# Mutating an antibody against a bacterial SnoaL-like protein

The target is a bacterial SnoaL-like domain-containing protein. Its site combines a helical surface bearing acidic side chains with loops rich in glycine and proline.

Target sequence: MTLSRATMDRIMDEHFAFEMRDDVEGVLATLAEDVEHDIVGAPTGATEGREAARGFYEALFSDLADGRVTTIRRLYGDDFLIDESQWSGRAPGRPFGIAGGNRPLSFRLLHVVQFRPNGAIARENVWIDLAAIQQQLALG

The binder is an antibody Fv with heavy and light chains, each numbered sequentially rather than by an antibody convention.

Starting design: VH: QVQLVQSGAEVKKPGASVKVSCKAFGYSFPYYDIHWVRQAPGQGLEWVGWIDPQFLTTRYAQKFQGRVTMTRDTSISTAYMELSRLRSDDTAVYYCARMRSKASYYLDSWGQGTMVTVSS VL: DIQMTQSPSSVSASVGDRVTIACQASQYIDNYLNWYQQRPGKAPQLLIYAASNLQSGVPSRFSGSGSGTDFTLTINSLQPEDFATYYCQQYYDEPVTFGGGTKLEIK

Predicted complex (target, then binder):
Amino acid sequence: MTLSRATMDRIMDEHFAFEMRDDVEGVLATLAEDVEHDIVGAPTGATEGREAARGFYEALFSDLADGRVTTIRRLYGDDFLIDESQWSGRAPGRPFGIAGGNRPLSFRLLHVVQFRPNGAIARENVWIDLAAIQQQLALG
Amino acid sequence: QVQLVQSGAEVKKPGASVKVSCKAFGYSFPYYDIHWVRQAPGQGLEWVGWIDPQFLTTRYAQKFQGRVTMTRDTSISTAYMELSRLRSDDTAVYYCARMRSKASYYLDSWGQGTMVTVSS
Amino acid sequence: DIQMTQSPSSVSASVGDRVTIACQASQYIDNYLNWYQQRPGKAPQLLIYAASNLQSGVPSRFSGSGSGTDFTLTINSLQPEDFATYYCQQYYDEPVTFGGGTKLEIK
């Protein structure tokens, strides 16, 4: 049985809502226990399981503040969606290894999200506009 | 539970180098900075520097610049601090500590300390 | 570098006393200040973060206050295990710096 687009949208919107509230346990609850968490270009490479994801989100939420994600568009397959979106907020920490200085930050990102039949996120693959981040934070 | 376990005490002669290890347990090692702080006998705490294990970014206190190197091995969840050209005033207990939040710099878990004695 | 000055450098007190330890920054640091306790022969332990927040597991007799440049750590009703050295630490700017410490001794 394939998931409906409306169901995929609901799960993804919940996932983003937890992220925007810095709710680590809420985010993890949307993930499969054996989730593949793949931030493209991260030195750790793709990781497996909720505990690695916990570490990632705890660091992310300490690096970024006042975040808002706005979906630009979504594309759908039978068991996946692609979400094209814009993140905006501030960078008090070192997002993606780059000193933020508590400066405003805005960048485009892409999520490729694959679902289990029960709706749990089995794979979260993220592509970010790192060049935009580097340019904004390098200017001081 | 979060735990940091350091290598054992070292006795060194002036001019030598020492490498202290700090093995992490109970959390996803790459996502938290490791700070190194030393304490000479009877003295206060002195920050040496930190390493971001994910990105290999380091920052060292100015007085150690050129003599300290911080590295890590993520496959065994271990951070290292190497201090070269040792002097007698480098005699101290060297602590590693985990930084809970990069924005807040609070060191919520500390290793047991490694005594480094530099004597002729 | 931001210099952190603790006072007094040592204090003698009895079990049950109230003790206040001061920490002053050389420049404005908002509430970006932590307090650590170090018992003899042990590693430091975090007591208070962001000037006033108690770390999990720290007894409520400890409290922190202040912002800007002037901060205090207060210990109400001292217990035998509180005789230790206390350090403040700023994180407003790098390099991270500690105060010189305040040794709390039994009278």

All structures and binding effects described here are computed, not measured.

Initially, heavy Ser28, Tyr31, Tyr32 and Arg100 meet the helical surface. Heavy Gln54, Phe55 and Ala103 rest against the loops, while heavy Asp33, Trp50, Asp52 and Lys102 surround target Arg94.

## Heavy S28N/Y105A

Q: What is the verdict on S28N/Y105A?

A: It is predicted to be strongly detrimental relative to the start. Heavy Ser28 originally hydrogen-bonds to the backbone of target Glu51, and heavy Tyr105 grazes target Arg94. The mutant cannot be placed reliably, so its contacts cannot show whether the longer asparagine or the missing ring is responsible.

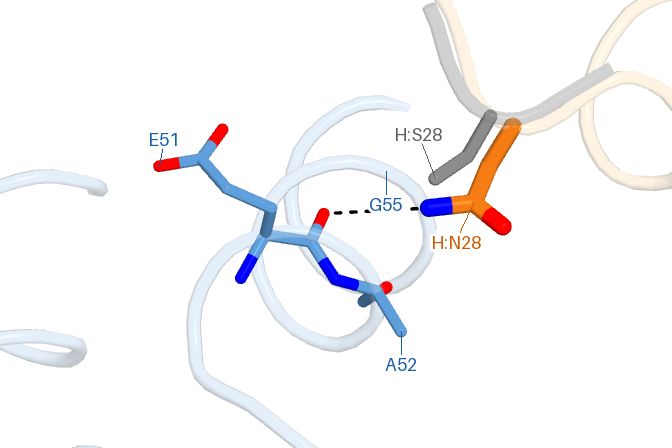
Heavy S28N is shown with the old side chain in gray, the new one in orange, and target Glu51, Ala52 and Gly55 in blue. Each close-up shows one of several predicted models, with close polar atoms joined by dashes; the discussion ignores those that don't recur across predictions.

## Heavy S28K/Y31K

Q: Is S28K/Y31K a stronger or weaker binder than the starting design?

A: It is predicted to be far weaker. Lysines replace heavy Ser28, with its hydrogen bond, and heavy Tyr31, which lies against target Gly55, Phe56 and Ala59. No dependable pose emerges. A flexible, charged side chain may substitute poorly for a ring on this nonpolar patch, but neither mutation is tested alone.

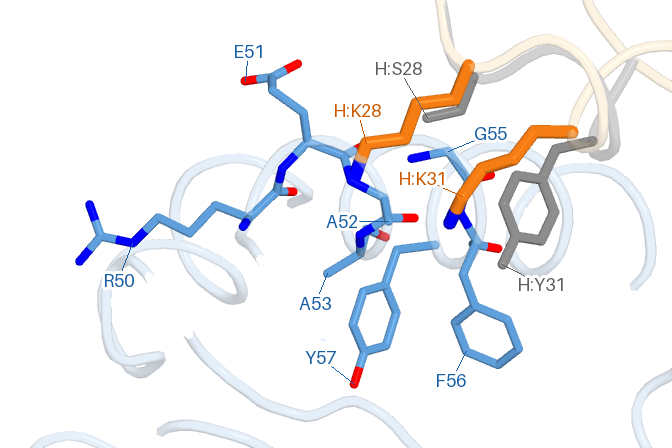
Heavy S28K/Y31K is overlaid on the earlier pose, near target Glu51, Ala52, Gly55 and Phe56.

## Heavy R100I

Q: Does R100I make this antibody a better binder?

A: No, it is predicted to make a worse one. Heavy Arg100 forms a salt bridge with target Glu58, whereas isoleucine finds no lasting contact. Losing both charge and reach probably explains the decline. The starting design stays.

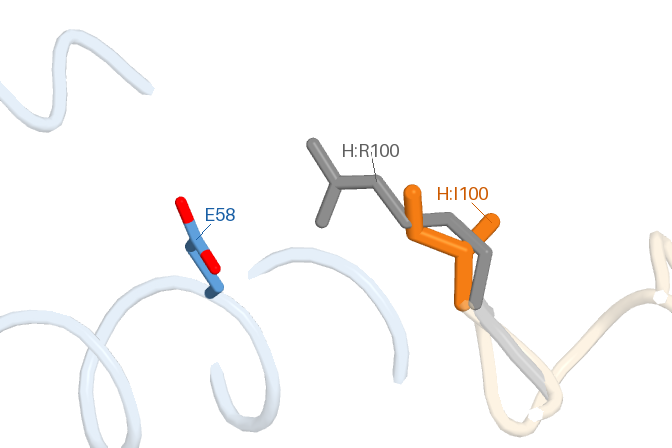
Heavy R100I is shown with target Glu58.

## Heavy K102R

Q: Where does K102R land relative to the best design so far?

A: It lands above it in predicted binding. Heavy Lys102 lies against target Arg94, close to a like charge. Arginine keeps that arrangement but also reaches target Asp63, packing against it and forming a salt bridge. Its longer reach and broad charged tip probably supply an attraction that lysine misses. K102R is carried forward.

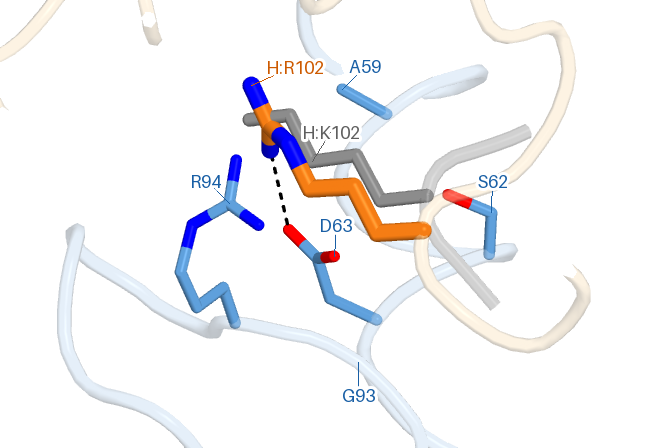
Heavy K102R is shown with target Ser62, Asp63, Gly93 and Arg94.

## Heavy P30I/F55W

Q: Is P30I/F55W predicted to strengthen or weaken binding?

A: It is predicted to strengthen it over the best design so far. Heavy Ile30 meets target Thr44, as proline does. Heavy Trp55 retains phenylalanine's contacts with target Pro43, Phe96 and Gly97 and extends to Gly41 and Ala42. Heavy Tyr31 also trades target Ala59 for Ala52.

A broader ring plausibly suits these loops, where small residues leave the backbone accessible, although either mutation could contribute. Both are kept.

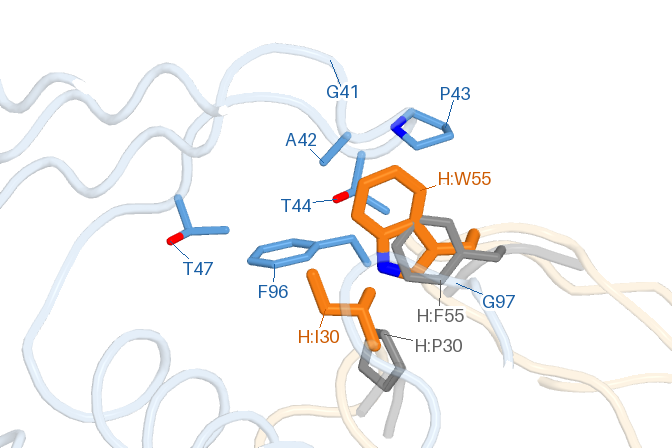
Heavy P30I/F55W is shown with target Gly41, Ala42, Pro43, Thr44, Phe96 and Gly97.

## Heavy Y31T/R100H

Q: Would you expect Y31T/R100H to help the antibody engage the target?

A: No, it is expected to hinder engagement severely. Heavy Tyr31 covers target Ala52, Gly55 and Phe56; threonine contacts Gly55 and Ala59 and hydrogen-bonds to the Gly55 backbone. Heavy Arg100 by now only brushes target Glu58, and histidine has no stable partner.

Elsewhere, heavy Thr57 gains target Gly97 while heavy Trp55 loses target Gly41. The new contacts may not repay the lost aromatic packing, and the pair is dropped.

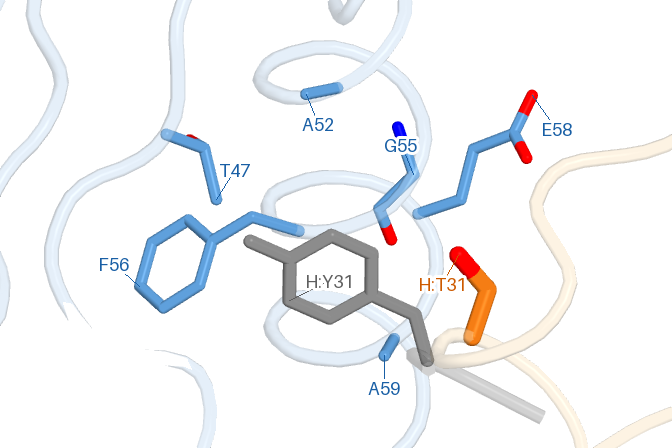
Heavy Y31T is shown with target Ala52, Gly55, Phe56 and Ala59.

## Heavy I30L/D33P

Q: What is the verdict on I30L/D33P?

A: Its computed effect is detrimental. Heavy Leu30 preserves the contact with target Thr44, but proline removes the salt bridge from heavy Asp33 to target Arg94. The bridge from heavy Asp52 disappears too, and heavy Trp55 loses target Gly41.

In return, heavy Tyr31 gains target Ala59 and a hydrogen bond to the Ala52 backbone, while heavy Arg102 no longer has the charge of target Arg94 nearby. The broken bridges probably outweigh these gains. Neither mutation is kept.

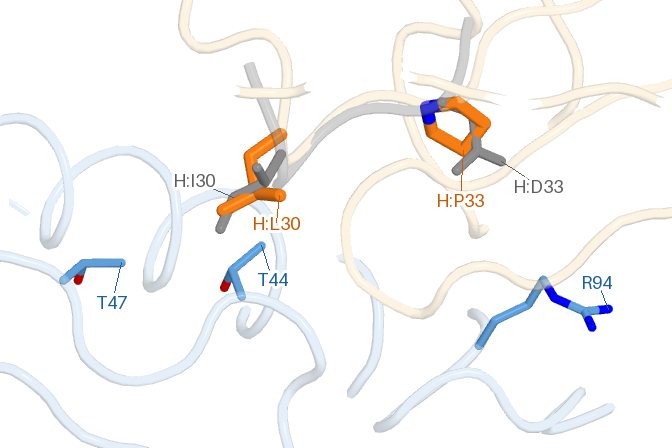
Heavy I30L/D33P is shown with target Thr44, Thr47 and Arg94.

## Heavy Q54H/R102W

Q: Which better describes Q54H/R102W: stronger or weaker than the best design so far?

A: It is much weaker, by prediction. Heavy Gln54 only skims target Ala42, Pro43 and Thr44, whereas heavy Arg102 pairs with target Asp63 and rests against Gly93 and Arg94. Tryptophan cannot form that salt bridge, a plausible cost, but the mutant's placement is uncertain and histidine may also matter.

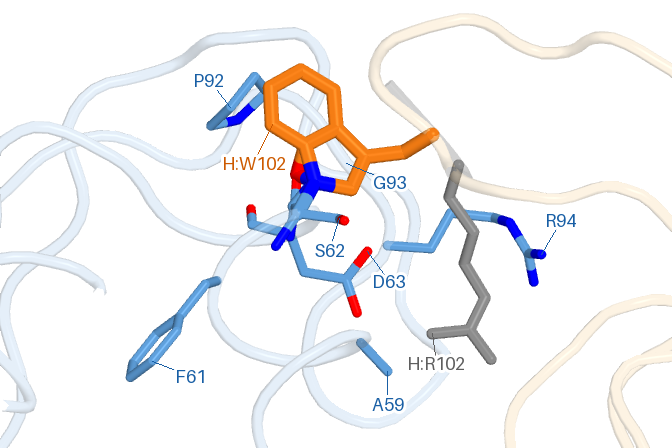
Heavy R102W is shown with target Ser62, Asp63, Pro92, Gly93 and Arg94.

## Heavy Y31W/A103W

Q: Does Y31W/A103W make a better binder?

A: No, it is modelled as far worse than the best design so far. Heavy Trp31 keeps target Gly55 and Phe56, adds Ala59, and exchanges Ala52 packing for a hydrogen bond to its backbone. Heavy Ala103 sits against target Pro92, but tryptophan gives that up and merely grazes target Ser62. Heavy Trp55 also loses target Gly41. The combined bulk may disturb the fit.

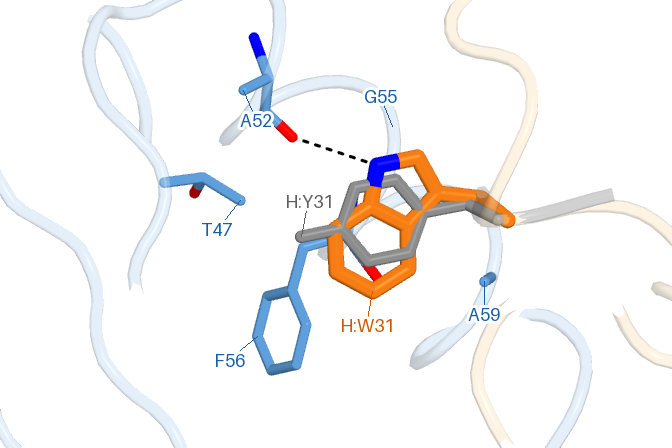
Heavy Y31W is shown with target Ala52, Gly55, Phe56 and Ala59.

## Heavy Y32F/T57L

Q: Where does Y32F/T57L fall relative to the best design so far?

A: Predictions put it above. Without its hydroxyl, heavy residue 32 loses a hydrogen bond to target Glu58 and instead packs against Ala59. Heavy Thr57 has only glancing contact with target Arg94 and Gly97, while leucine settles onto Gly97. Heavy Gln54 also closes in on target Ala42.

Better nonpolar packing seems to outweigh the lost bond, though the credit cannot be divided. Both mutations are carried forward.

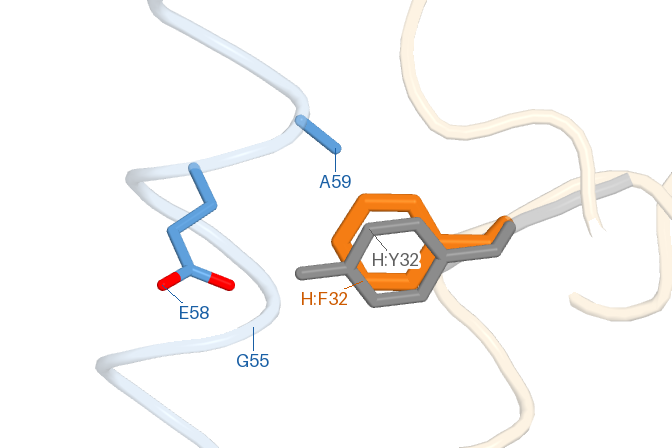
Heavy Y32F is shown with target Gly55, Glu58 and Ala59.

## Heavy W55L/R102Q

Q: Is W55L/R102Q predicted to strengthen or weaken binding?

A: It is predicted to weaken it greatly, and is set aside. Leucine lacks the broad face that heavy Trp55 spreads across the target loops, and glutamine lacks the charge that pairs heavy Arg102 with target Asp63. Either loss could matter, but there is no trustworthy pose to inspect.

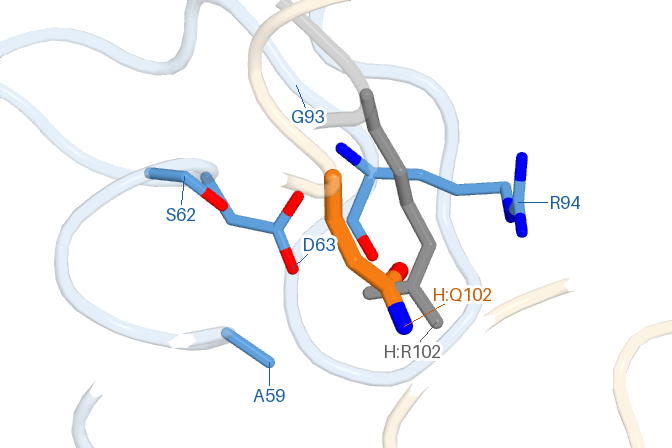
Heavy R102Q is overlaid on the earlier pose, near target Asp63, Gly93 and Arg94.

## Heavy R100N/S101G

Q: Would you expect R100N/S101G to help engagement?

A: No, predicted engagement falls far below the best design so far. Heavy Arg100 lightly touches target Glu58 and Ser62, while asparagine holds no contact. Heavy residue 101 brushes target Ser62 as either serine or glycine. Heavy Phe32 and Gln54 lose their packing against target Ala59 and Ala42, respectively.

Yet heavy Asp52 gains packing against target Arg94, and heavy Arg102 adds packing against target Asp63 and a backbone hydrogen bond to target Ser62. These mixed changes do not explain so large a drop; glycine may loosen the loop.

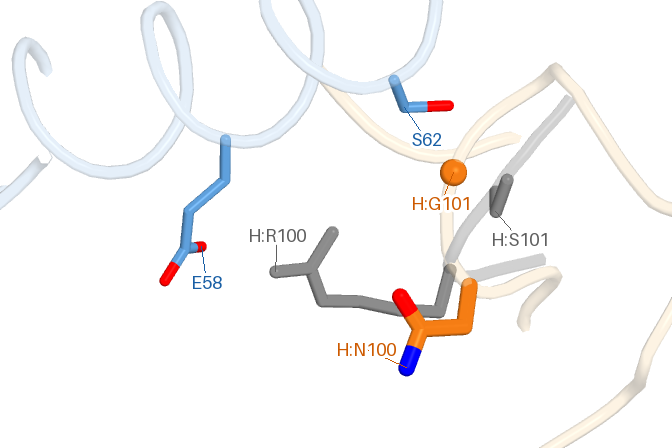
Heavy R100N/S101G is shown with target Glu58 and Ser62.

## Heavy S101T/R102Y

Q: What is the verdict on S101T/R102Y?

A: It is predicted to be highly detrimental, and is not kept. Threonine adds a branch where heavy Ser101 scarcely reaches target Ser62, and tyrosine removes the charge that heavy Arg102 offers target Asp63. The missing salt bridge is a reasonable suspect, although the mutant yields no reliable pose.

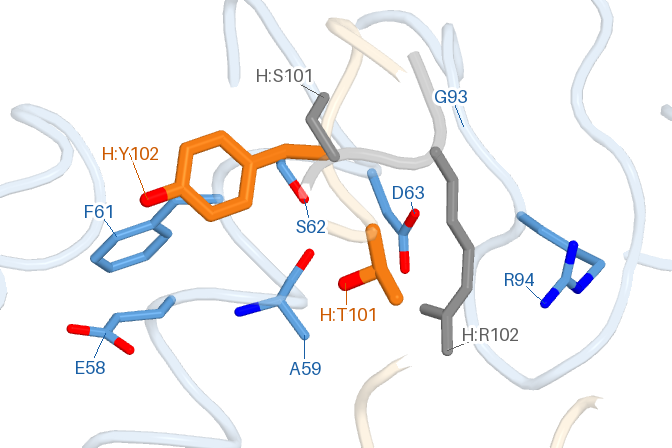
Heavy S101T/R102Y is overlaid on the earlier pose, near target Ser62, Asp63, Gly93 and Arg94.

## Heavy S104T

Q: Is S104T a stronger or weaker binder than the best design so far?

A: Neither; predicted binding is about the same. Heavy residue 104 makes no persistent target contact as serine or threonine, so the extra methyl group probably has little to act on. Serine stays.

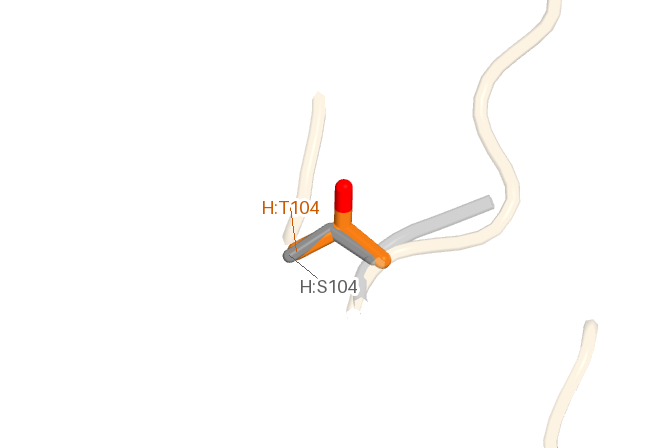
Heavy S104T is shown with no target residue close enough to draw.

## Heavy Y31W/W55Q

Q: Does Y31W/W55Q make this antibody a better binder?

A: No, it is predicted to make a much worse one. It enlarges heavy Tyr31, which fits against target Ala52, Gly55 and Phe56, and replaces the loop-covering ring of heavy Trp55 with a polar amide. Both patches may suffer, but the modelled complex is too uncertain to tell.

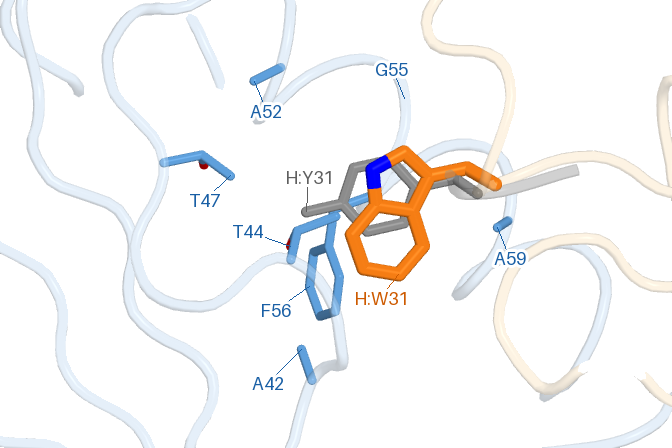
Heavy Y31W is shown with target Thr44, Ala52, Gly55, Phe56 and Ala59.

## Heavy P30I/Y32F/F55W/T57L/K102R

The best design overall carries these five mutations and an unchanged light chain. Its interface is confidently modelled, and its predicted binding is far better than the start's.

Final design: VH: QVQLVQSGAEVKKPGASVKVSCKAFGYSFIYFDIHWVRQAPGQGLEWVGWIDPQWLLTRYAQKFQGRVTMTRDTSISTAYMELSRLRSDDTAVYYCARMRSRASYYLDSWGQGTMVTVSS VL: DIQMTQSPSSVSASVGDRVTIACQASQYIDNYLNWYQQRPGKAPQLLIYAASNLQSGVPSRFSGSGSGTDFTLTINSLQPEDFATYYCQQYYDEPVTFGGGTKLEIK

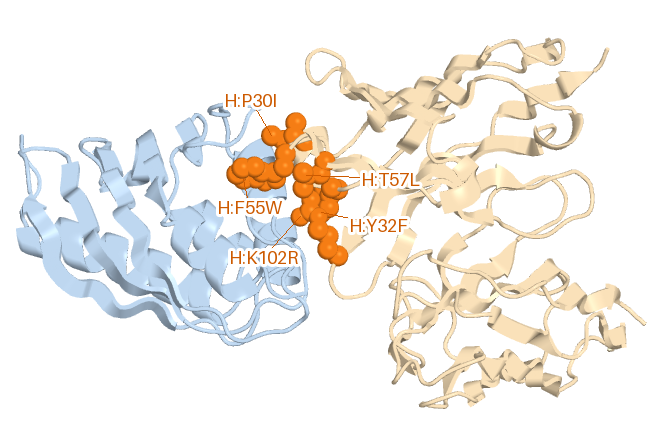
The final complex shows the target in pale blue and the binder in pale orange, with side chains that differ from the start as orange spheres.

## What this target wants

The predictions favor matched charges: heavy Asp33 and Asp52 around target Arg94, with heavy Trp50 packed against it, and heavy Arg102 reaching target Asp63. K102R is the only improvement isolated by a single mutation.

They also favor nonpolar coverage. On the loops, heavy Trp55 spans target Gly41 to Pro43, Phe96 and Gly97. Aliphatic heavy Ile30, Leu56 and Leu57 meet target Thr44, Pro43 and Gly97, respectively, and small heavy Ala103 fits target Pro92. On the helical surface, aromatic heavy Tyr31 and Phe32 cover target Ala52, Gly55, Phe56 and Ala59.

The predictions argue against replacing heavy Arg100, even though its final contacts are slight. With less certainty, because the mutations come in pairs, they also discourage removing charge at heavy 33 or 102, shrinking heavy 55, replacing heavy Ser28 or Tyr31, and adding bulk at heavy 103.